# Substitutions in a minibinder for a DUF6881 protein

The target is a DUF6881 domain-containing protein from Bacillota.

Target sequence: MERNIEYIQLFMEYESDDMPMVYFYEVDVNDDRFALRAIEIFVDRTVKFYNDLYCDVVEVCPIPTVDELNEKVWGEGFYATIISKGKFDEIWNTGIYNESLTAT

Starting binder: MSKREENKEAYRQYRKDLEKLVEKYPEEVDVILSDSDDPEEIRDFFDGLSNMMILGFKFEDGKYLPKVVDNKGKVYDVTVDAEKLKVIAILL

Backbone model:
């Protein structure tokens, strides 16, 4: 019953044609920090959704903490914040993201 | 088994294989980058490999092959062979 769930917003500022600009993770902290759901936002603001039912799950490694991401464990182009479940669910349920695509 | 559980199993197997190589690198492990022959760049790649973002796994020839993003945003398909003590990284 007790899950420890973290919600993370992550910006990736690498210049890559095929990579998302913004990631959202629902992280199961007590399950080795593997994501339960993920959301990808692309430069054209297309939104992709991932959960247990998709065969092409993105970020299939443990998700670092916000502090680790901001200390650049994945590299200099990543910037992370904690977000609420409500914010995650709003994007998940609507498929709309109209905020910044960059951390700056 | 769900796709999420399959991916977790793939990651755990990859980690086991990689950890065996970390113990023996650099003396016994051959690391090949498709885009560099510079020993320092190769060493830096291998040293960072355990912390790279993994975009997914492909199943080929009985092994899970990760697709990773290095700290400069380059994307590689990586093969880790713990029996042959070899890592091959192909820039995409």
């Amino acid at each position: 019953m007790e899950r420890n769930i973290e919600y993370i917003q992550l910006f990736m500022e690498y210049e890559s044609d095929d990579m998302p600009m913004v990631y959202f993770y629902e992280v199961d902290v007590n399950d080795d920090r593997f994501a339960l759901r993920a959301i990808e936002i692309f430069v054209d603001r297309t939104v992709k959704f991932y959960n247990d039912l998709y065969c092409d799950v993105v970020e299939v490694c443990p998700i670092p903490t916000v502090d680790e991401l901001n200390e650049k464990v994945w590299g200099e182009g990543f910037y992370a914040t904690i977000i609420s479940k409500g914010k995650f669910d709003e994007i998940w349920n609507t498929g709309i993201y109209n905020e910044s695509l960059t951390a700056t | 088994m769900s796709k999420r559980e399959e991916n977790k199993e793939a990651y755990r197997q990859y980690r086991k294989d990689l950890e065996k190589l970390v113990e023996k690198y650099p003396e016994e492990v051959d690391v090949i980058l498709s885009d560099s022959d510079d020993p320092e760049e190769i060493r830096d790649f291998f040293d960072g490999l355990s912390n790279m973002m993994i975009l997914g796994f492909k199943f080929e020839d009985g092994k899970y092959l990760p697709k990773v993003v290095d700290n400069k945003g380059k994307v590689y398909d990586v093969t880790v062979d713990a029996e042959k003590l070899k890592v091959i990284a192909i820039l995409l």

All structures and binding effects described here are computed, and none has been measured.

## K20E/G73E

How does K20E/G73E compare with the starting binder?

Prediction: The mutant scores below it, so the start remains the working design. Binder position 20, in helix 1, has no stable target contact either way. In strand 4, Gly73 only grazes target Tyr14, whereas Glu73 rests against that ring and hydrogen-bonds to the backbone of target Glu15. Binder Asn71 loses its backbone hydrogen bond to Tyr14, which may outweigh the new contacts.

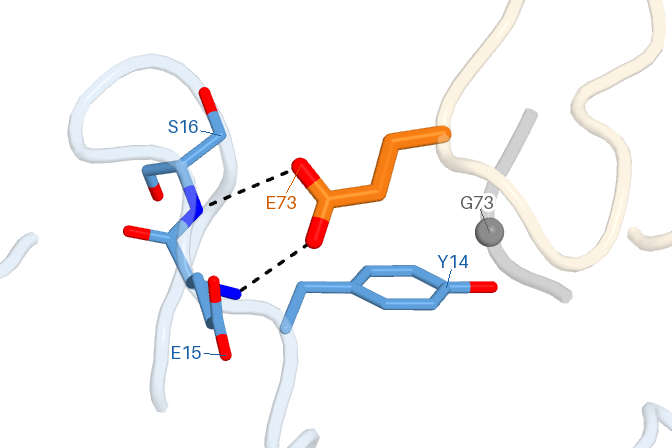
G73E, with the old residue in gray, the new one in orange, and target Tyr14, Glu15 and Ser16 in blue. Dashes in these pictures mark polar contacts in a single prediction; the text goes by what most predictions agree on, which may be fewer bonds.

## E6K/N7H

What does E6K/N7H do in helix 1?

Prediction: Predicted affinity is lower, and the pair is dropped. Binder Asn7 lies against target Val60, but His7 finds no lasting partner, and position 6 has none before or after. Losing the Val60 contact is a plausible cause, though binder Asn71 again gives up its bond to target Tyr14.

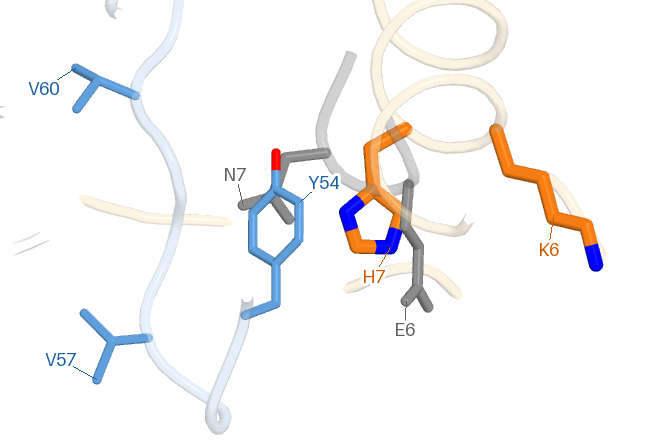
N7H and E6K, with target Tyr54, Val57 and Val60.

## R4E/L55D

How does the binder fare with R4E/L55D?

Prediction: This mutant is expected to be a stronger binder and becomes the working design. In helix 1, Arg4 had bonded to the backbone of target Ala35 and touched Leu36. Glu4 instead meets target Tyr54, as does binder Lys8, while binder Asn7 trades target Val60 for hydrogen bonds to the backbone of Tyr54 and Cys55.

In strand 2, Asp55 retains leucine's contact with target Met19 but sits near the like charge of target Glu40. The helix's new contacts may explain the gain, although neither substitution is isolated.

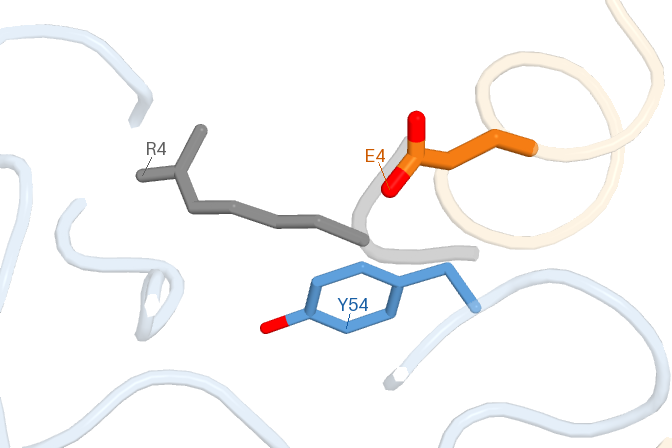
R4E beside target Tyr54, with the old binder laid onto the new pose.

## E4R/K58R

What follows from E4R/K58R?

Prediction: It brings a large predicted loss and is set aside. Binder Arg4 leaves target Tyr54 for a salt bridge with Asp31, a bond to the Ala35 backbone, and contacts with Leu36 and Asp52. Binder Asn7 and Lys8 also let go of the Tyr54 loop, and in strand 2, Arg58 loses lysine's contact with target Val57. New packing of binder Asn7 and Ile54 against target Val60 apparently cannot replace the hold on that loop.

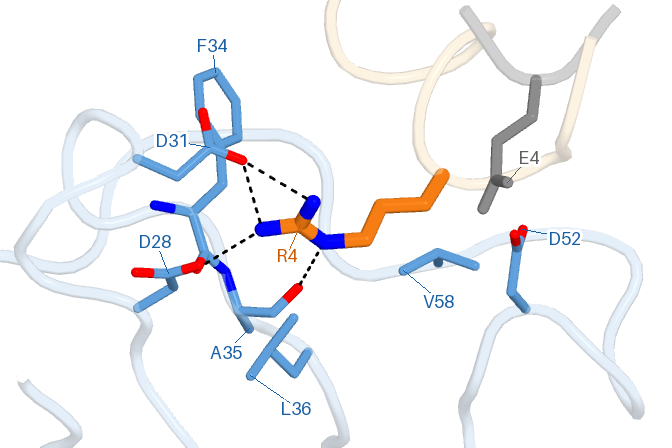
E4R with target residues including Asp31, Ala35, Leu36 and Asp52, the old binder overlaid on the new pose.

## M52W

What is the effect of M52W, in a binder loop?

Prediction: Predicted affinity is higher, and Trp52 joins the working design. Met52 only brushes target Trp74, whereas the broad indole of Trp52 packs against it. Neighboring binder Asn51 gains a backbone hydrogen bond to Trp74. The closer fit seems to outweigh the contacts lost between binder Val69 and target Tyr14 and between binder Val75 and target Met19.

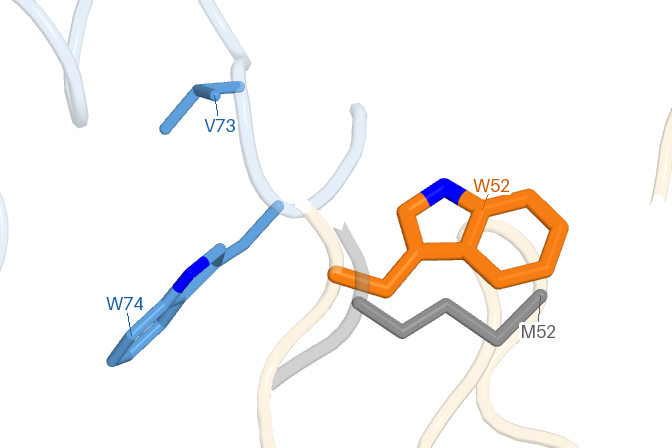
M52W, with target Val73 and Trp74.

## K58R/G73E

Where does K58R/G73E stand against the working design?

Prediction: It scores below the working design and is not kept. Binder Arg58 touches target Val57 as lysine does, and Glu73 makes fuller contact with target Tyr14 than glycine. These contacts do not explain the loss.

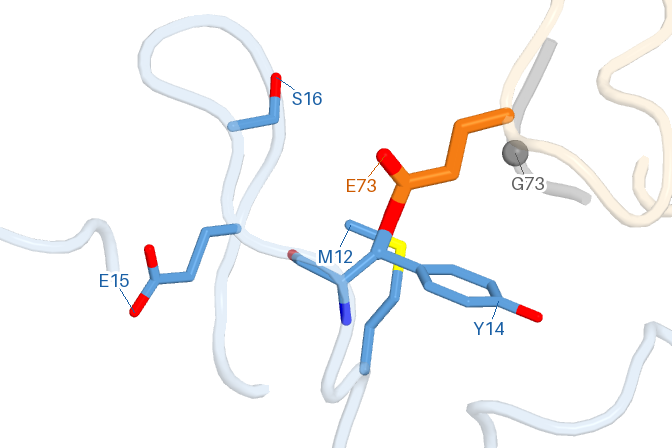
G73E, with target Met12, Tyr14, Glu15 and Ser16.

## G73E

What does G73E do by itself?

Prediction: Predicted affinity is far lower, so Gly73 stays. Here the glutamate has no stable target contact. The backbone hydrogen bonds from binder Asn51 to target Trp74 and from binder Asn71 to target Tyr14 disappear, and binder Asp55 is no longer near target Glu40. Glycine fits tight spaces and unusual backbone angles, which may help this part of the binder settle into place.

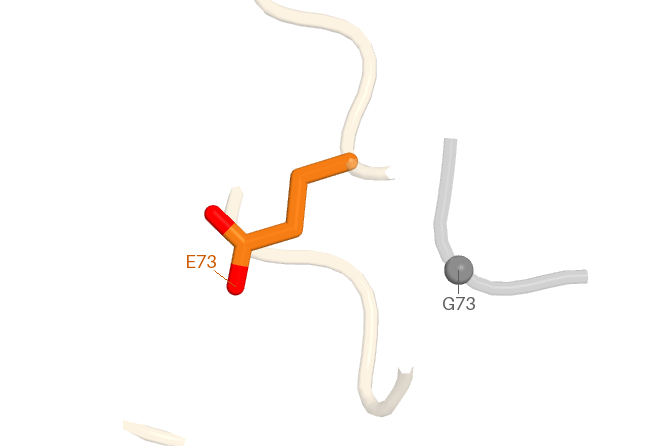
G73E, with the old binder laid onto the new pose and no target residue near enough to draw.

## D55L/G73E

How does D55L/G73E compare?

Prediction: The mutant is expected to be a much weaker binder and is discarded. Binder Leu55 rests on target Met19 and removes the like-charge pairing with target Glu40, while Glu73 lies against target Tyr14. Yet binder Asn51 and Asn71 again lose their backbone bonds to the target. G73E alone also gives a large loss, so this says little about position 55.

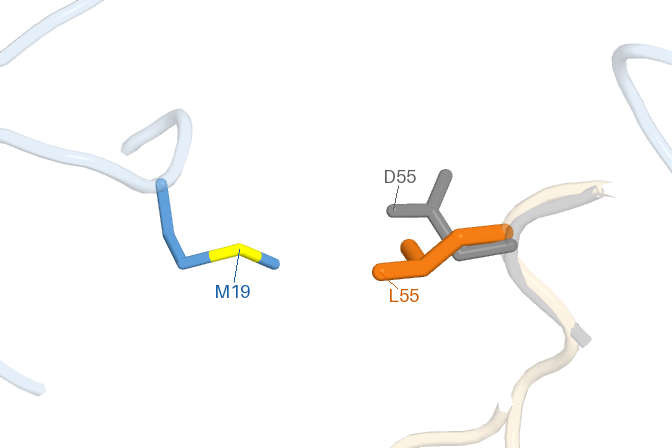
D55L, with target Met19.

## K58R

What happens with K58R alone?

Prediction: Predicted affinity is about the same, and the working design retains Lys58. Both side chains lie against target Val57. Each has a hydrocarbon stem and a positive tip, which probably makes them interchangeable here.

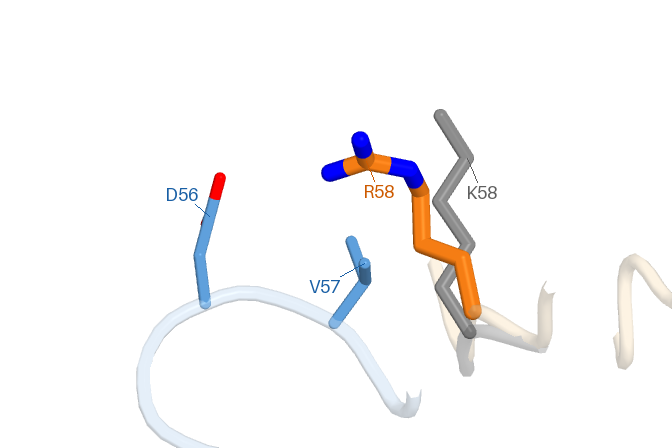
K58R, with target Asp56 and Val57.

## N7Y/M53L

How does the design respond to N7Y/M53L?

Prediction: The mutant scores far below the working design, which stands. In a binder loop, Met53 reaches target Tyr23, Trp74 and Phe78, but the shorter, branched leucine reaches only Trp74. Binder Tyr7 exchanges asparagine's bond to the target Tyr54 backbone for packing against Val57 and Val60.

Binder Phe57 also shifts to Val60, losing its packing and backbone pairing with target Val58, and binder Lys58 parts from Val57. Either substitution could be responsible.

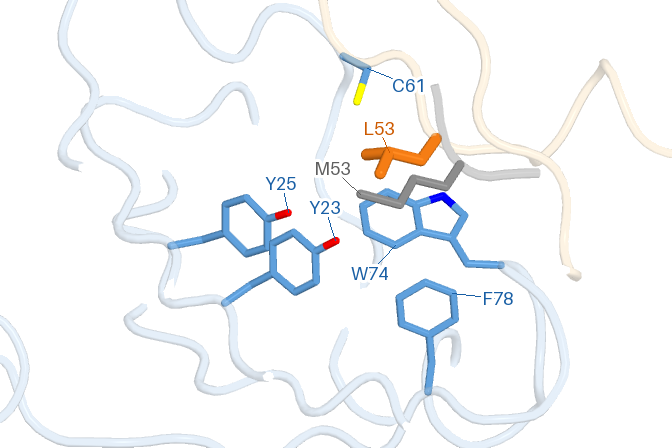
M53L, with target Tyr23, Tyr25, Cys61, Trp74 and Phe78.

## K3W/M53K

What comes of K3W/M53K?

Prediction: The result is a large predicted loss, and neither substitution is kept. The mutant cannot be placed reliably on the target, so its contacts are unknown. Binder Lys3, in helix 1, only skims target Tyr54 and Cys55. Putting a charge where Met53 meets the target's aromatic cluster seems the likelier cause, but that is an inference.

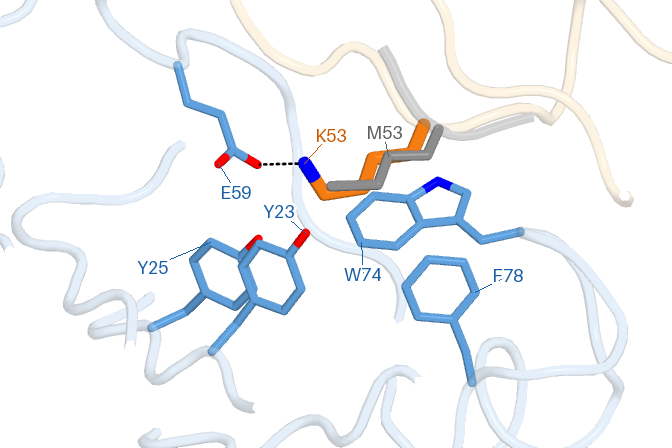
M53K, with target Tyr23, Tyr25, Glu59, Trp74 and Phe78.

## N7R

How does N7R affect the design?

Prediction: A much weaker binder is expected, and Asn7 remains. Arg7 preserves the hydrogen bond to the backbone of target Tyr54 and adds packing there. Elsewhere, binder Phe57 loses its backbone pairing and packing with target Val58, and binder Lys58 leaves target Val57. Tyr7 came with the same losses, suggesting that bulk at position 7 displaces strand 2.

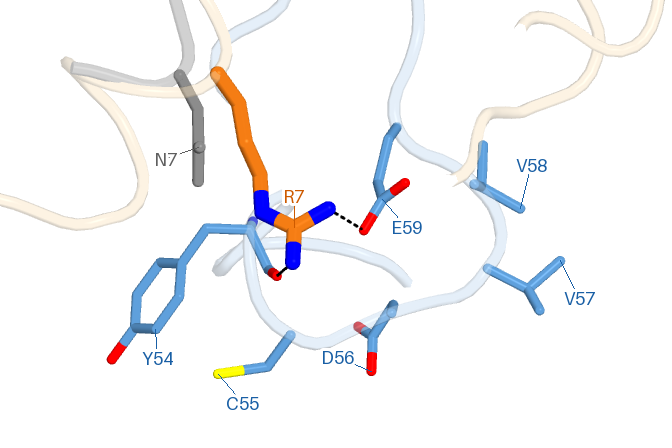
N7R, with the target stretch from Tyr54 to Glu59.

## F57L/G73V

Where does F57L/G73V place the binder?

Prediction: It scores far below the working design and is dropped. No dependable bound arrangement emerges for this mutant. The substitutions alter binder Phe57, which pairs with target Val58, and add a branched side chain at binder position 73, beside target Tyr14. Their effects cannot be separated here.

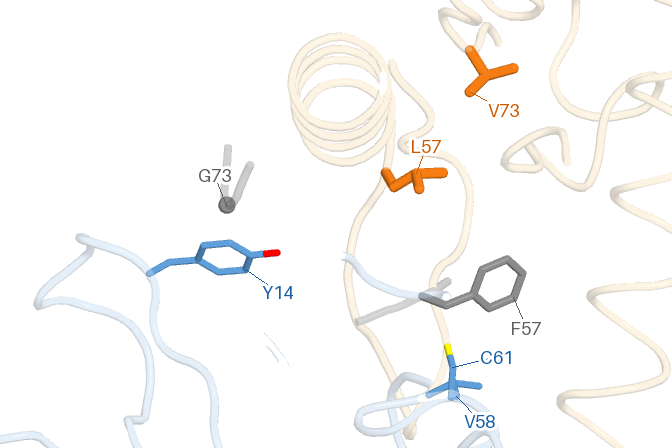
F57L and G73V laid onto the earlier design's pose, with target Tyr14, Val58 and Cys61.

## I54E/D70M

What does I54E/D70M change?

Prediction: Predicted affinity is much lower, leaving the working design as it is. In a binder loop, Glu54 touches target Cys61 as isoleucine does, but brings a charge to a largely nonpolar contact, which may be costly. In strand 3, Met70 lacks aspartate's light contacts with target Tyr14 and Trp74, and adjacent binder Asn71 loses its bond to Tyr14. Both substitutions may contribute.

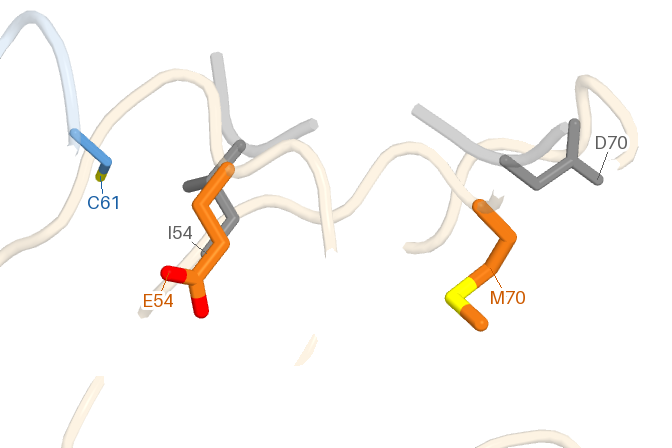
I54E and D70M, with target Cys61.

## W52M/D70S

How does W52M/D70S fare?

Prediction: It is a predicted loss, so Trp52 and Asp70 stay. Binder Met52 makes only glancing contact with target Cys61 and Trp74, giving up tryptophan's packing on Trp74. Ser70 grazes target Tyr14 and Trp74 much as aspartate does. Together with the earlier gain from M52W alone, this points toward the missing indole.

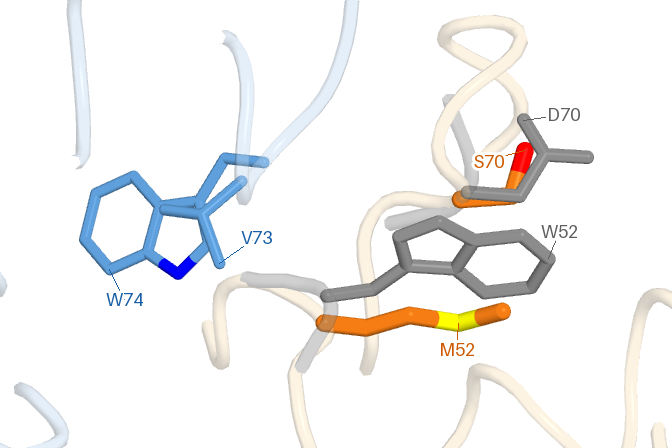
W52M and D70S, with target Val73 and Trp74.

## E4R/D30E

What is the effect of E4R/D30E?

Prediction: The mutant scores above the working design and replaces it. Binder Arg4 keeps glutamate's contact with target Tyr54 and adds packing against Asp52 and Cys55, a salt bridge to Asp52 and a hydrogen bond to the Leu53 backbone. Binder position 30, in strand 1, has no lasting target contact either way.

Arginine is the likelier contributor, though it is not tested alone. In E4R/K58R it reached toward target Asp31 and Ala35 instead, so its value appears to depend on the helix staying against Tyr54.

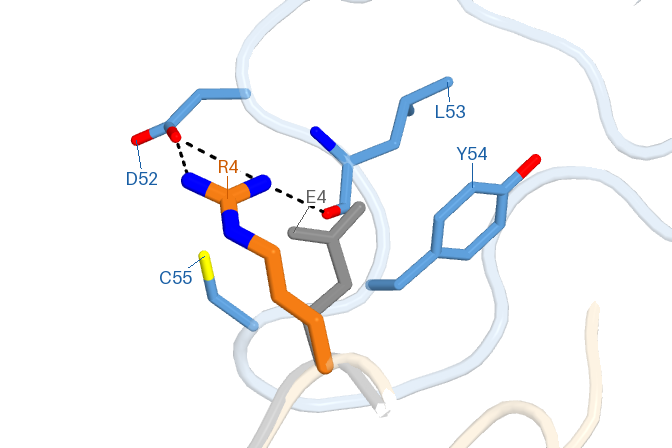
E4R, with target Asp52, Leu53, Tyr54 and Cys55.

## F57L/K72R

How does F57L/K72R compare with the working design?

Prediction: It is expected to be a weaker binder and is not adopted. Binder Leu57 maintains the backbone pairing and packing with target Val58, and loop residue Arg72 brushes target Tyr14 as lysine does. Binder Asn7 loses its bond to the backbone of target Asp56, and binder Asn51 leaves target Val73. New packing by binder Asn7, Tyr11 and Asp55 on target Tyr54, Val58 and Met19, respectively, apparently does not compensate.

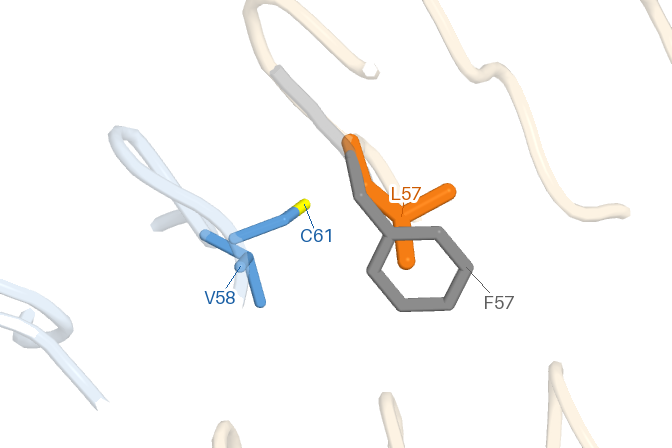
F57L, with target Val58 and Cys61.

## What does this target want from a binder?

The best design carries D30E/M52W/L55D, with position 4 back at its original arginine. It scores far above the start, and its interface is modelled with confidence.

Final binder: MSKREENKEAYRQYRKDLEKLVEKYPEEVEVILSDSDDPEEIRDFFDGLSNWMIDGFKFEDGKYLPKVVDNKGKVYDVTVDAEKLKVIAILL

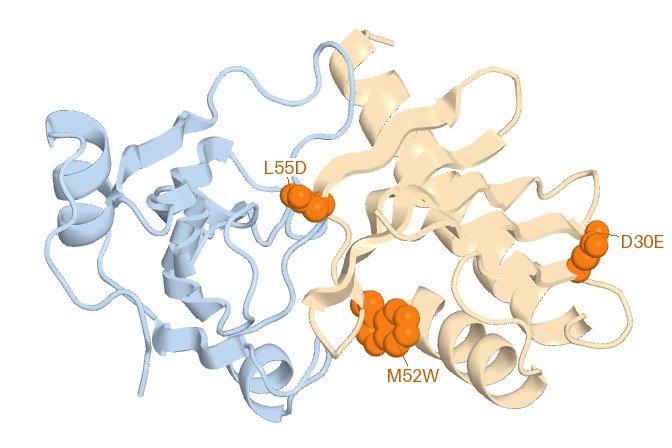
The final complex, with the target pale blue, the binder pale orange, and side chains that differ from the start as orange spheres.

In helix 1, the predictions favor positive side chains facing the target's acidic loops: Arg4 at target Asp52, Lys8 at Asp31, and Arg12 at Asp31 and Asp32. They also favor a small, polar Asn7 bonding to the backbone of target Tyr54 and Asp56. The aromatic binder Tyr11 covers target Phe34, Cys61 and Pro62, although positions 8, 11 and 12 are never varied.

At the target's aromatic cluster, the predictions favor a hydrophobic binder loop, with flexible Met53 against target Tyr23, Trp74 and Phe78, Ile54 against target Cys61, and nearby Asn51 bonding through its backbone to Trp74. Tryptophan is preferred to methionine at binder position 52, though its packing is not among the final model's main contacts.

In strand 2, Phe57 pairs with target Val58, and a long lysine or arginine at position 58 meets target Val57. Binder Asp55 is tolerated near target Glu40, but its own benefit is unproven. Beside target Tyr14, the predictions favor the binder's Asn71 backbone bond and a glycine at 73, while binder Val75 contacts target Met19.

The predictions argue against bulk at binder position 7, a side chain at 73 and, less certainly, replacing Met53 or Phe57 or putting a charge at 54. A new local contact can come with a predicted loss when backbone hydrogen bonds elsewhere are given up.